Mutating a minibinder against a phage portal protein

The target is a phage portal protein from Bacillota.

Target sequence: MDMKYFMRAELKQDEIVEIPGIEIFKDEKGKLIPFKVKVLGTEEVNDIRKAFSKKRIVMDEKGKRLFDKLGRPVLSDETDTEAATRRLVVEALIYPDLKDPELMKFYEAKDVMEMPFKLFKNPKHWAYVSNAVAEVLGINSDEAVSDDELINEAKNS

Starting binder sequence: MNKLEKITLLLQIKDIVKERLKDYKAEIYIRLNKKKNGASLKIRVKMNPKEKYYFFLFLILNDEDIEEEVKLFYKRFDNVLEKIKELEKQ

Predicted structure:
């Protein structure tokens, strides 16, 4: 068995994706400033998601703890998806750099996690950027569908 | 705009984009957000020979401002094509 087929130097390099910017950020000629997104590694994405997850004690409809057969409290995972998404954008969006000290000073942000909502205050802008980053990272749960399947789905709506 | 109209519009735009990108390595997808009844068109254009540099382009159709979102999408698409052609000349 020869491992040389799995030795790829390009896997040691960061992957950068350019996406179109948003209307409010233009250069001197009125042209949209493109954004650049770093394709974060699988481990980094998982670490970010885990950092915003907590175990919660499961309650019944009367507000009492549920217990399993061994008398242990039943736990479920609770993820702060909004905060995890903001952190993913902070880490993946490298231009504009949301960690830039001069940019943070301009927006009077005391925490880098405030920066996504400073630059993308308009909900349409935030929706565009967060979806673009999720697509670049391959973490959207949506699936590609055939044209025929799309037409059938629309008819059943 | 109802769901059928959104999907029909995205299929029409996909056909236009596919024709304009026929000379490039482009992946064009339509995706459905089943929980929010939204639909999106997503485009990935891979720049040869530097495989670590891509263009992504998105059109997201929700219930509001669809005509404006489509106009903005075509503006962004034209800008991407212009940049691709500039990079080809280098």
């Amino acid at each position: 068995m020869d491992m040389k087929y799995f030795m790829r130097a390009e896997l040691k390099q960061d992957e950068i994706v350019e996406i179109p910017g948003i209307e409010i950020f233009k250069d001197e000629k009125g042209k949209l400033i493109p954004f650049k997104v770093k394709v974060l590694g699988t481990e980094e994405v998982n670490d970010i998601r885990k950092a915003f997850s907590k175990k919660r004690i499961v309650m019944d409809e009367k507000g009492k703890r549920l217990f399993d057969k061994l008398g242990r409290p039943v736990l479920s995972d609770e993820t702060d998806t909004e905060a995890a998404t903001r952190r993913l954008v902070v880490e993946a969006l490298i231009y504009p750099d949301l960690k830039d000290p001069e940019l943070m000073k301009f927006y009077e942000a005391k925490d880098v996690m405030e920066m996504p909502f400073k630059l993308f205050k308009n909900p349409k802008h935030w929706a565009y950027v967060s979806n673009a980053v999720a697509e670049v990272l391959g973490i959207n749960s949506d699936e590609a569908v055939s044209d025929d399947e799309l037409i059938n789905e629309a008819k059943n709506s | 705009m109802n769901k059928l109209e959104k999907i029909t519009l995205l299929l029409q735009i996909k056909d236009i984009v596919k024709e304009r990108l026929k000379d490039y390595k482009a992946e064009i997808y339509i995706r459905l957000n089943k929980k929010k009844n939204g639909a999106s068109l997503k485009i990935r254009v891979k720049m040869n020979p530097k495989e670590k540099y891509y263009f992504f382009l998105f059109l997201i159709l929700n219930d509001e401002d669809i005509e404006e979102e489509v106009k903005l999408f075509y503006k962004r698409f034209d800008n991407v094509l212009e940049k691709i052609k500039e990079l080809e000349k280098q």

All structures and binding outcomes here are predictions, with no measured affinities behind them.

The first mutant, Y29H+K52P, ranks about the same as the starting binder, which remains the baseline. Y29 rests against target A144, which histidine only grazes. Proline at 52 gives up contacts with target E10 and E15 but keeps the backbone hydrogen bond to target I16, suggesting that the lysine side chain is dispensable.

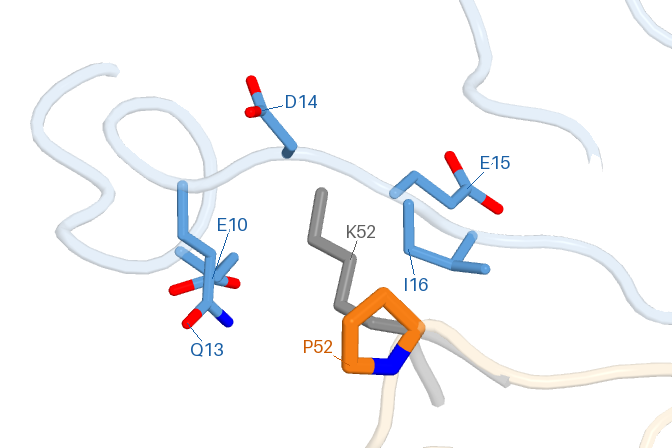
K52P beside target E10, Q13, D14, E15 and I16, with the old side chain gray, the new one orange and target residues blue. Throughout, dashed lines are the polar contacts of just the one model drawn; some don't hold up in repeat predictions, and the text doesn't count them.

K3I+F55V also leaves the ranking essentially unchanged. In the binder's first helix, isoleucine loses both K3's salt bridge to target E153 and its contact with target S157. On the third strand, valine touches target E18 as F55 does. Neither the salt bridge nor the ring appears essential.

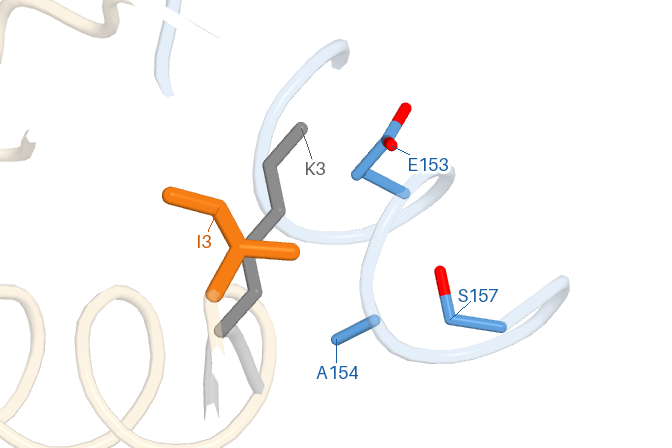
K3I with target E153, A154 and S157.

L4K+E82L performs on a par with the baseline in silico. Lysine keeps leucine's contact with target A154, plausibly through its hydrocarbon stem, and also reaches target S157. E82, in the binder's second helix, only brushes target K31, so there is little to lose there.

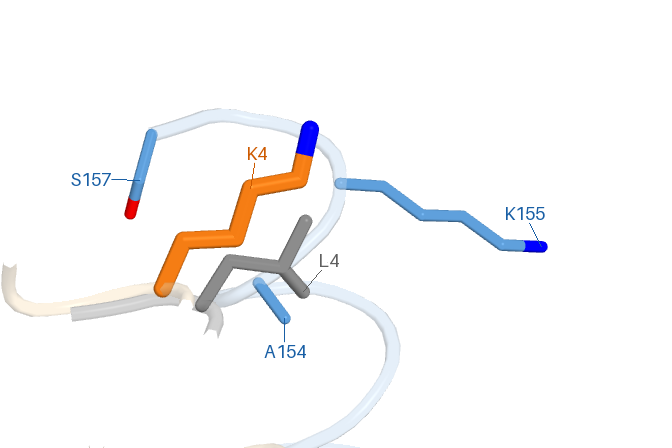
L4K with target A154, K155 and S157.

F56I is expected to make little difference to affinity. Isoleucine still lies against target V17, E135 and V136, although the contact with target I19 and the backbone hydrogen bond to target E18 disappear. A new hydrogen bond from binder Y29 to target E135 may compensate.

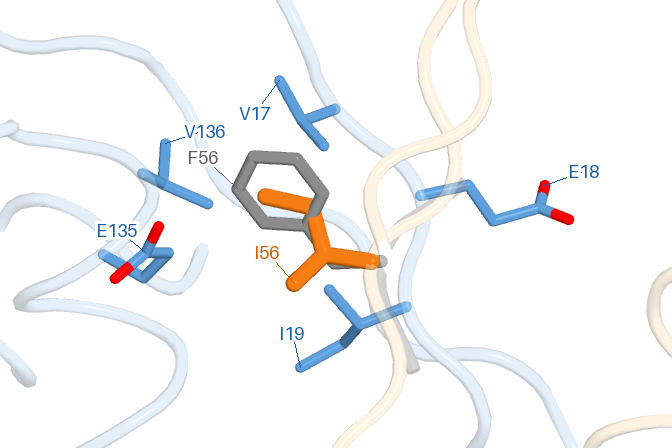
F56I with target V17, E18, I19, E135 and V136.

The triple mutant I30F+L32Y+V80F ranks level with the baseline. On the first strand, both new rings retain contact with target L150, backbone hydrogen bonds form to target V145 and E143, and the tyrosine hydrogen-bonds to target E153. F80 loses valine's marginal contact with target P20. Losses along the binder's third strand may offset the gains.

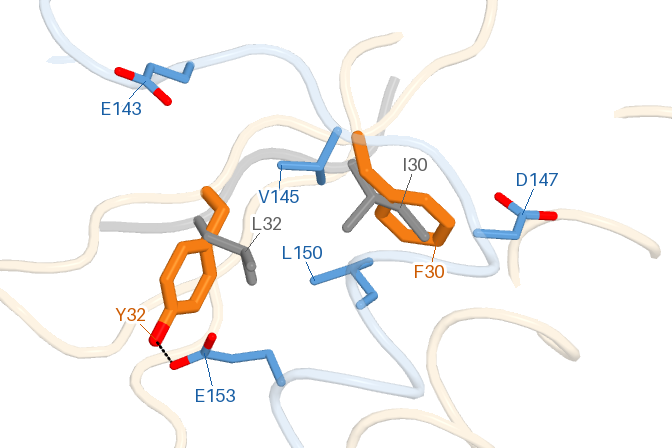
L32Y and I30F with target E143, V145, L150 and E153.

With L11M+L57V, the ranking again holds steady, so the starting design is still the baseline. Methionine trades leucine's contact with target D147 for target L150 and I151, suitable partners for a flexible nonpolar chain. Valine preserves the contact that L57 makes with target P20.

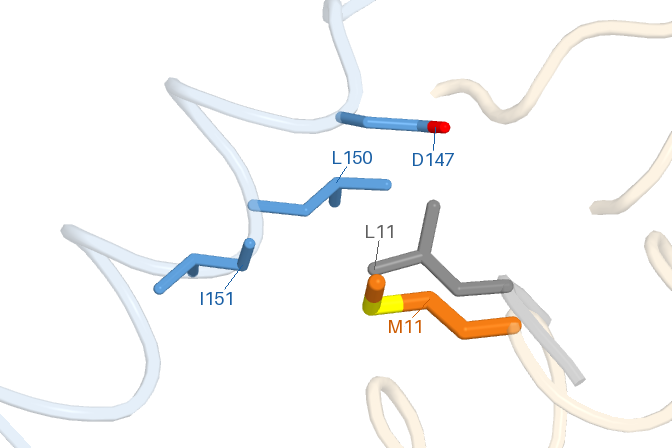
L11M with target D147, L150 and I151.

R31K+K42H+F56H outperforms the baseline in silico and replaces it. Lysine at 31 keeps the salt bridge to target E135 and, despite losing arginine's hydrogen bond to the target D142 backbone, lies along target D142, E143 and A144. H42 touches target E135 without the former salt bridge. H56 keeps the backbone bond to target E18 but leaves the nonpolar target residues V17, I19 and V136. Meanwhile, binder Y29 gains a hydrogen bond to target E135, and binder K36 reaches target E153. A closer fit along the target loop may explain the gain, but no single mutation can be credited.

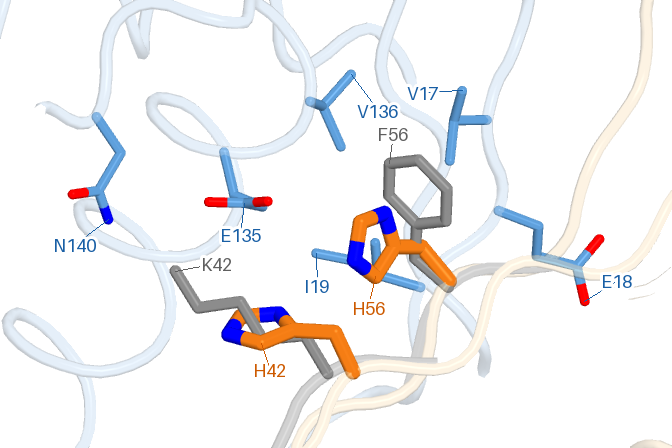
F56H and K42H with target V17, E18, I19, E135, V136 and N140.

L11W+K34L ranks far worse and is discarded. In the baseline, L11 sits against target D147 and L150, while the binder's loop residue K34 hydrogen-bonds to target S141. The mutant cannot be placed reliably on the target, so its contacts are unknown. Tryptophan may be too bulky, and a leucine side chain cannot hydrogen-bond; either could be responsible.

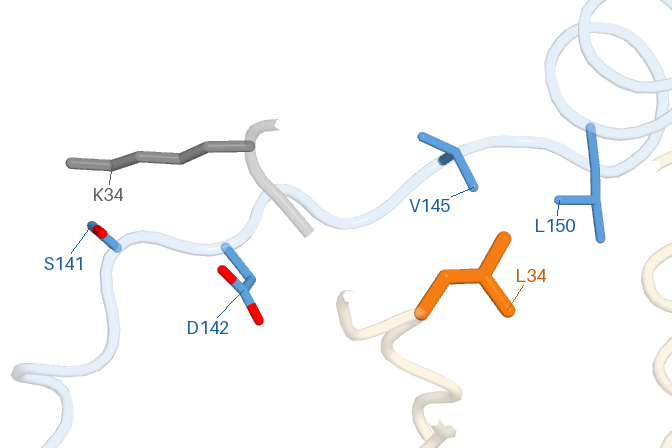
K34L laid onto the baseline's pose, with target S141, D142, V145 and L150.

N79A is expected to enhance affinity greatly, and this mutant becomes the baseline. Neither residue makes a lasting target contact, and a gained contact between binder I60 and target N131 hardly explains so large an effect. Alanine favors helices more than asparagine does, so it may stabilize the binder's second helix, where it sits.

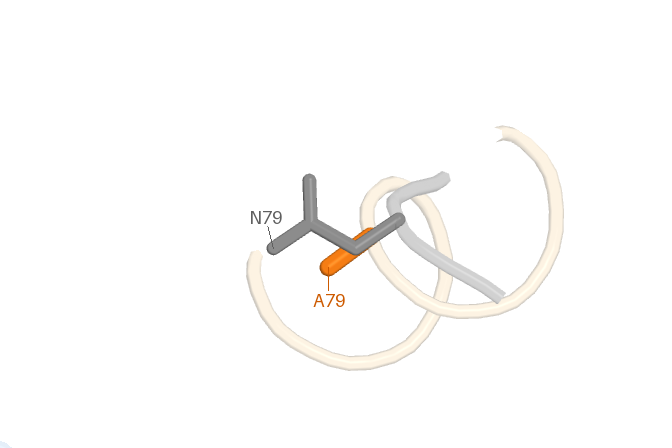
N79A, with no target residue near enough to be drawn.

K14R+K31D+K52G underperforms severely in silico and is dropped. No dependable model of the complex emerges. In the baseline, binder K14 and K31 form salt bridges with target D147 and E135, respectively, and K52 lies along the target segment leading to I16. Aspartate at 31 would put negative charge among target E135, D142 and E143, making repulsion a likely cause. Glycine could also loosen the third strand, and the arginine cannot be ruled out.

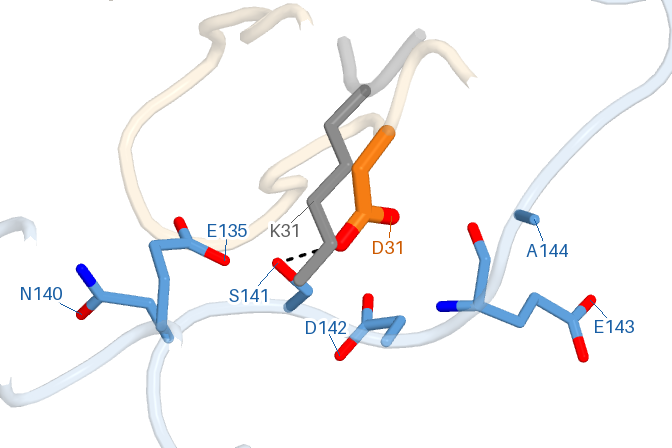
K31D with target E135, N140, D142, E143 and A144.

F55T+K83R is expected to reduce affinity, so the baseline stands. Locally, contacts grow: threonine adds a hydrogen bond to the target E18 backbone, and arginine keeps the salt bridge to that residue while reaching target P34. However, binder K52 and Y54 lose their backbone bonds to target I16, and Y29 loses its bond to target E135. Disturbed strand pairing may outweigh the local gains.

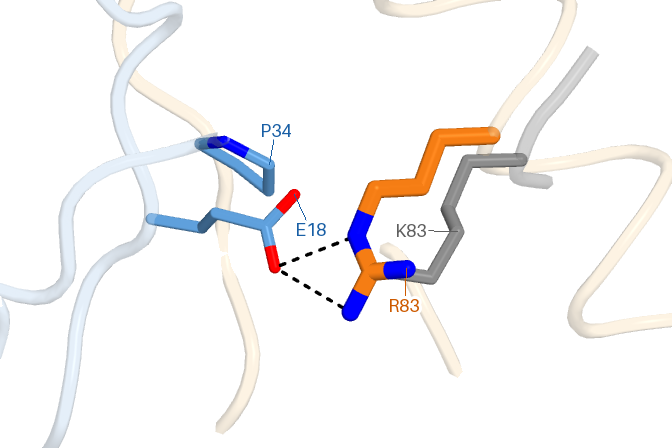
K83R with target E18 and P34.

I7V+K75L ranks far better, and both mutations are carried forward. Valine keeps isoleucine's contacts with target L150 and A154 and adds target I151. K75 pairs with target E23 but also sits near the positive target K26; leucine removes both attraction and repulsion and settles against target L32. The binder shifts as a whole, gaining hydrogen bonds from its K31 and N33 to the target N140 backbone and target D142, while its K3 and K36 leave target E153. Better nonpolar fit at either site could underlie the improvement.

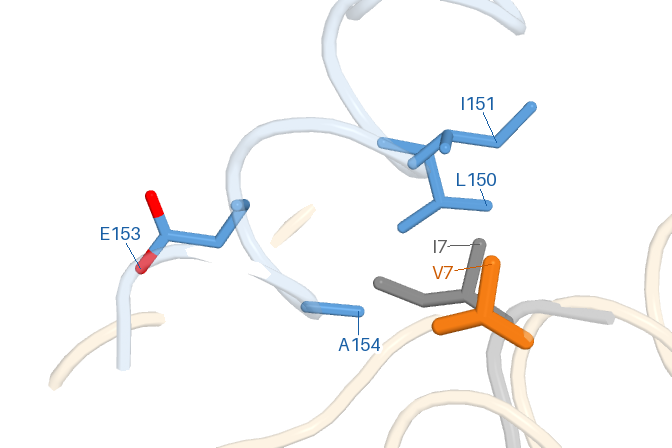
I7V with target L150, I151, E153 and A154.

L11H+L32F underperforms the new baseline by a wide margin in silico. Histidine touches target D147 but loses leucine's hold on target L150 and I151. Phenylalanine keeps the backbone bond to target E143 and contact with target L150, but leaves target V145 and E153. Since tyrosine is tolerated at 32 in an earlier mutant, the polar ring at 11 is the likelier cause, though it is not tested alone.

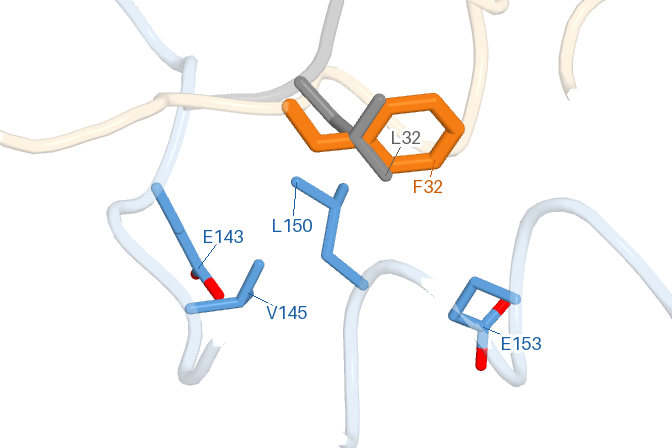
L32F with target E143, V145, L150 and E153.

For L32T+R44F, predicted affinity is about unchanged, and the baseline is kept. Threonine retains the backbone bond to target E143 and contact with target V145, but no longer reaches target L150 or E153. On the second strand, phenylalanine exchanges R44's hydrogen bond to the target E135 backbone for packing against target E135 and V136. These changes may be minor or may cancel.

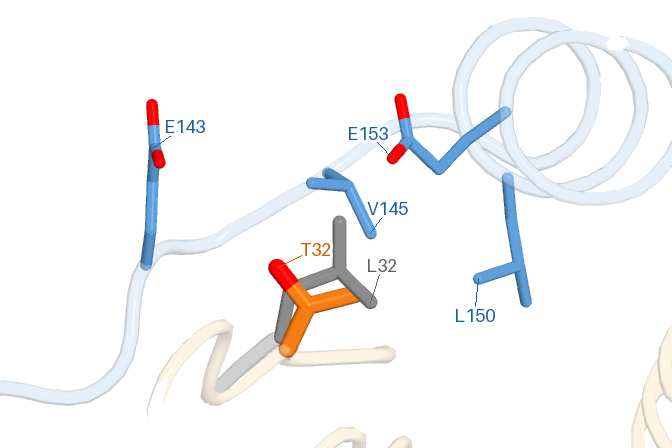
L32T with target E143, V145, L150 and E153.

F58Q ranks alongside the baseline and is not adopted. In the starting design, F58 lies against target Y128, A132 and E135, but by now it only skims target N131 and D142. Glutamine likewise just reaches target N131, consistent with a position that has become peripheral.

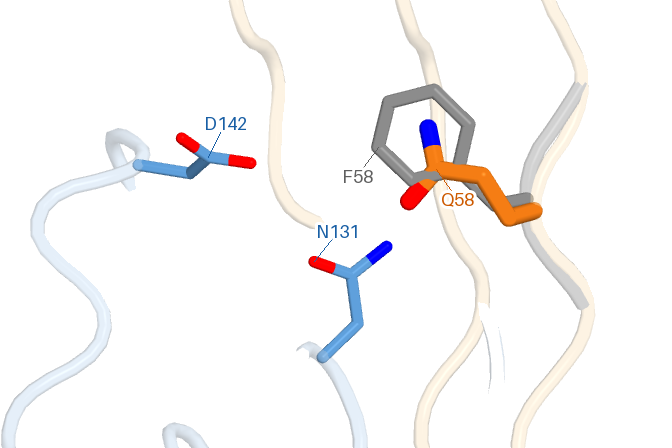
F58Q with target N131 and D142.

The best design overall is I7V+R31K+K42H+F56H+K75L+N79A, which ranks far better than the start and has a confidently predicted interface.

Final binder sequence: MNKLEKVTLLLQIKDIVKERLKDYKAEIYIKLNKKKNGASLHIRVKMNPKEKYYFHLFLILNDEDIEEEVKLFYLRFDAVLEKIKELEKQ

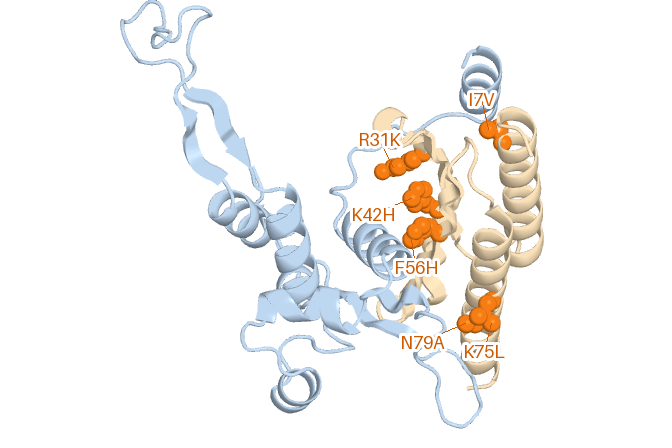
The final complex, with the target pale blue, the binder pale orange and side chains that differ from the start as orange spheres.

The predictions favor a binder whose first helix presents aliphatic side chains at 7 and 11 to target L150, I151 and A154, with K14 nearby to pair with target D147. On the first strand, positions 30 and 32 bond through their backbones to target V145 and E143, and 32 accepts varied side chains. Between them, position 31 appears to need a positive charge facing target E135 and the neighboring acidic loop.

On the third strand, the favored design pairs the backbones of K52 and Y54 with target E18, lays the Y54 ring against target I19, A132 and V136, and places H56 by target Y128 and N131. Its second helix carries leucine at 75 against target L32 and alanine at 79, the only mutation shown to improve the ranking by itself.

The predictions argue against bulky or polar rings at binder position 11, an acid at 31, and changes that cost backbone pairing with the target, although each warning comes from mutants with several mutations.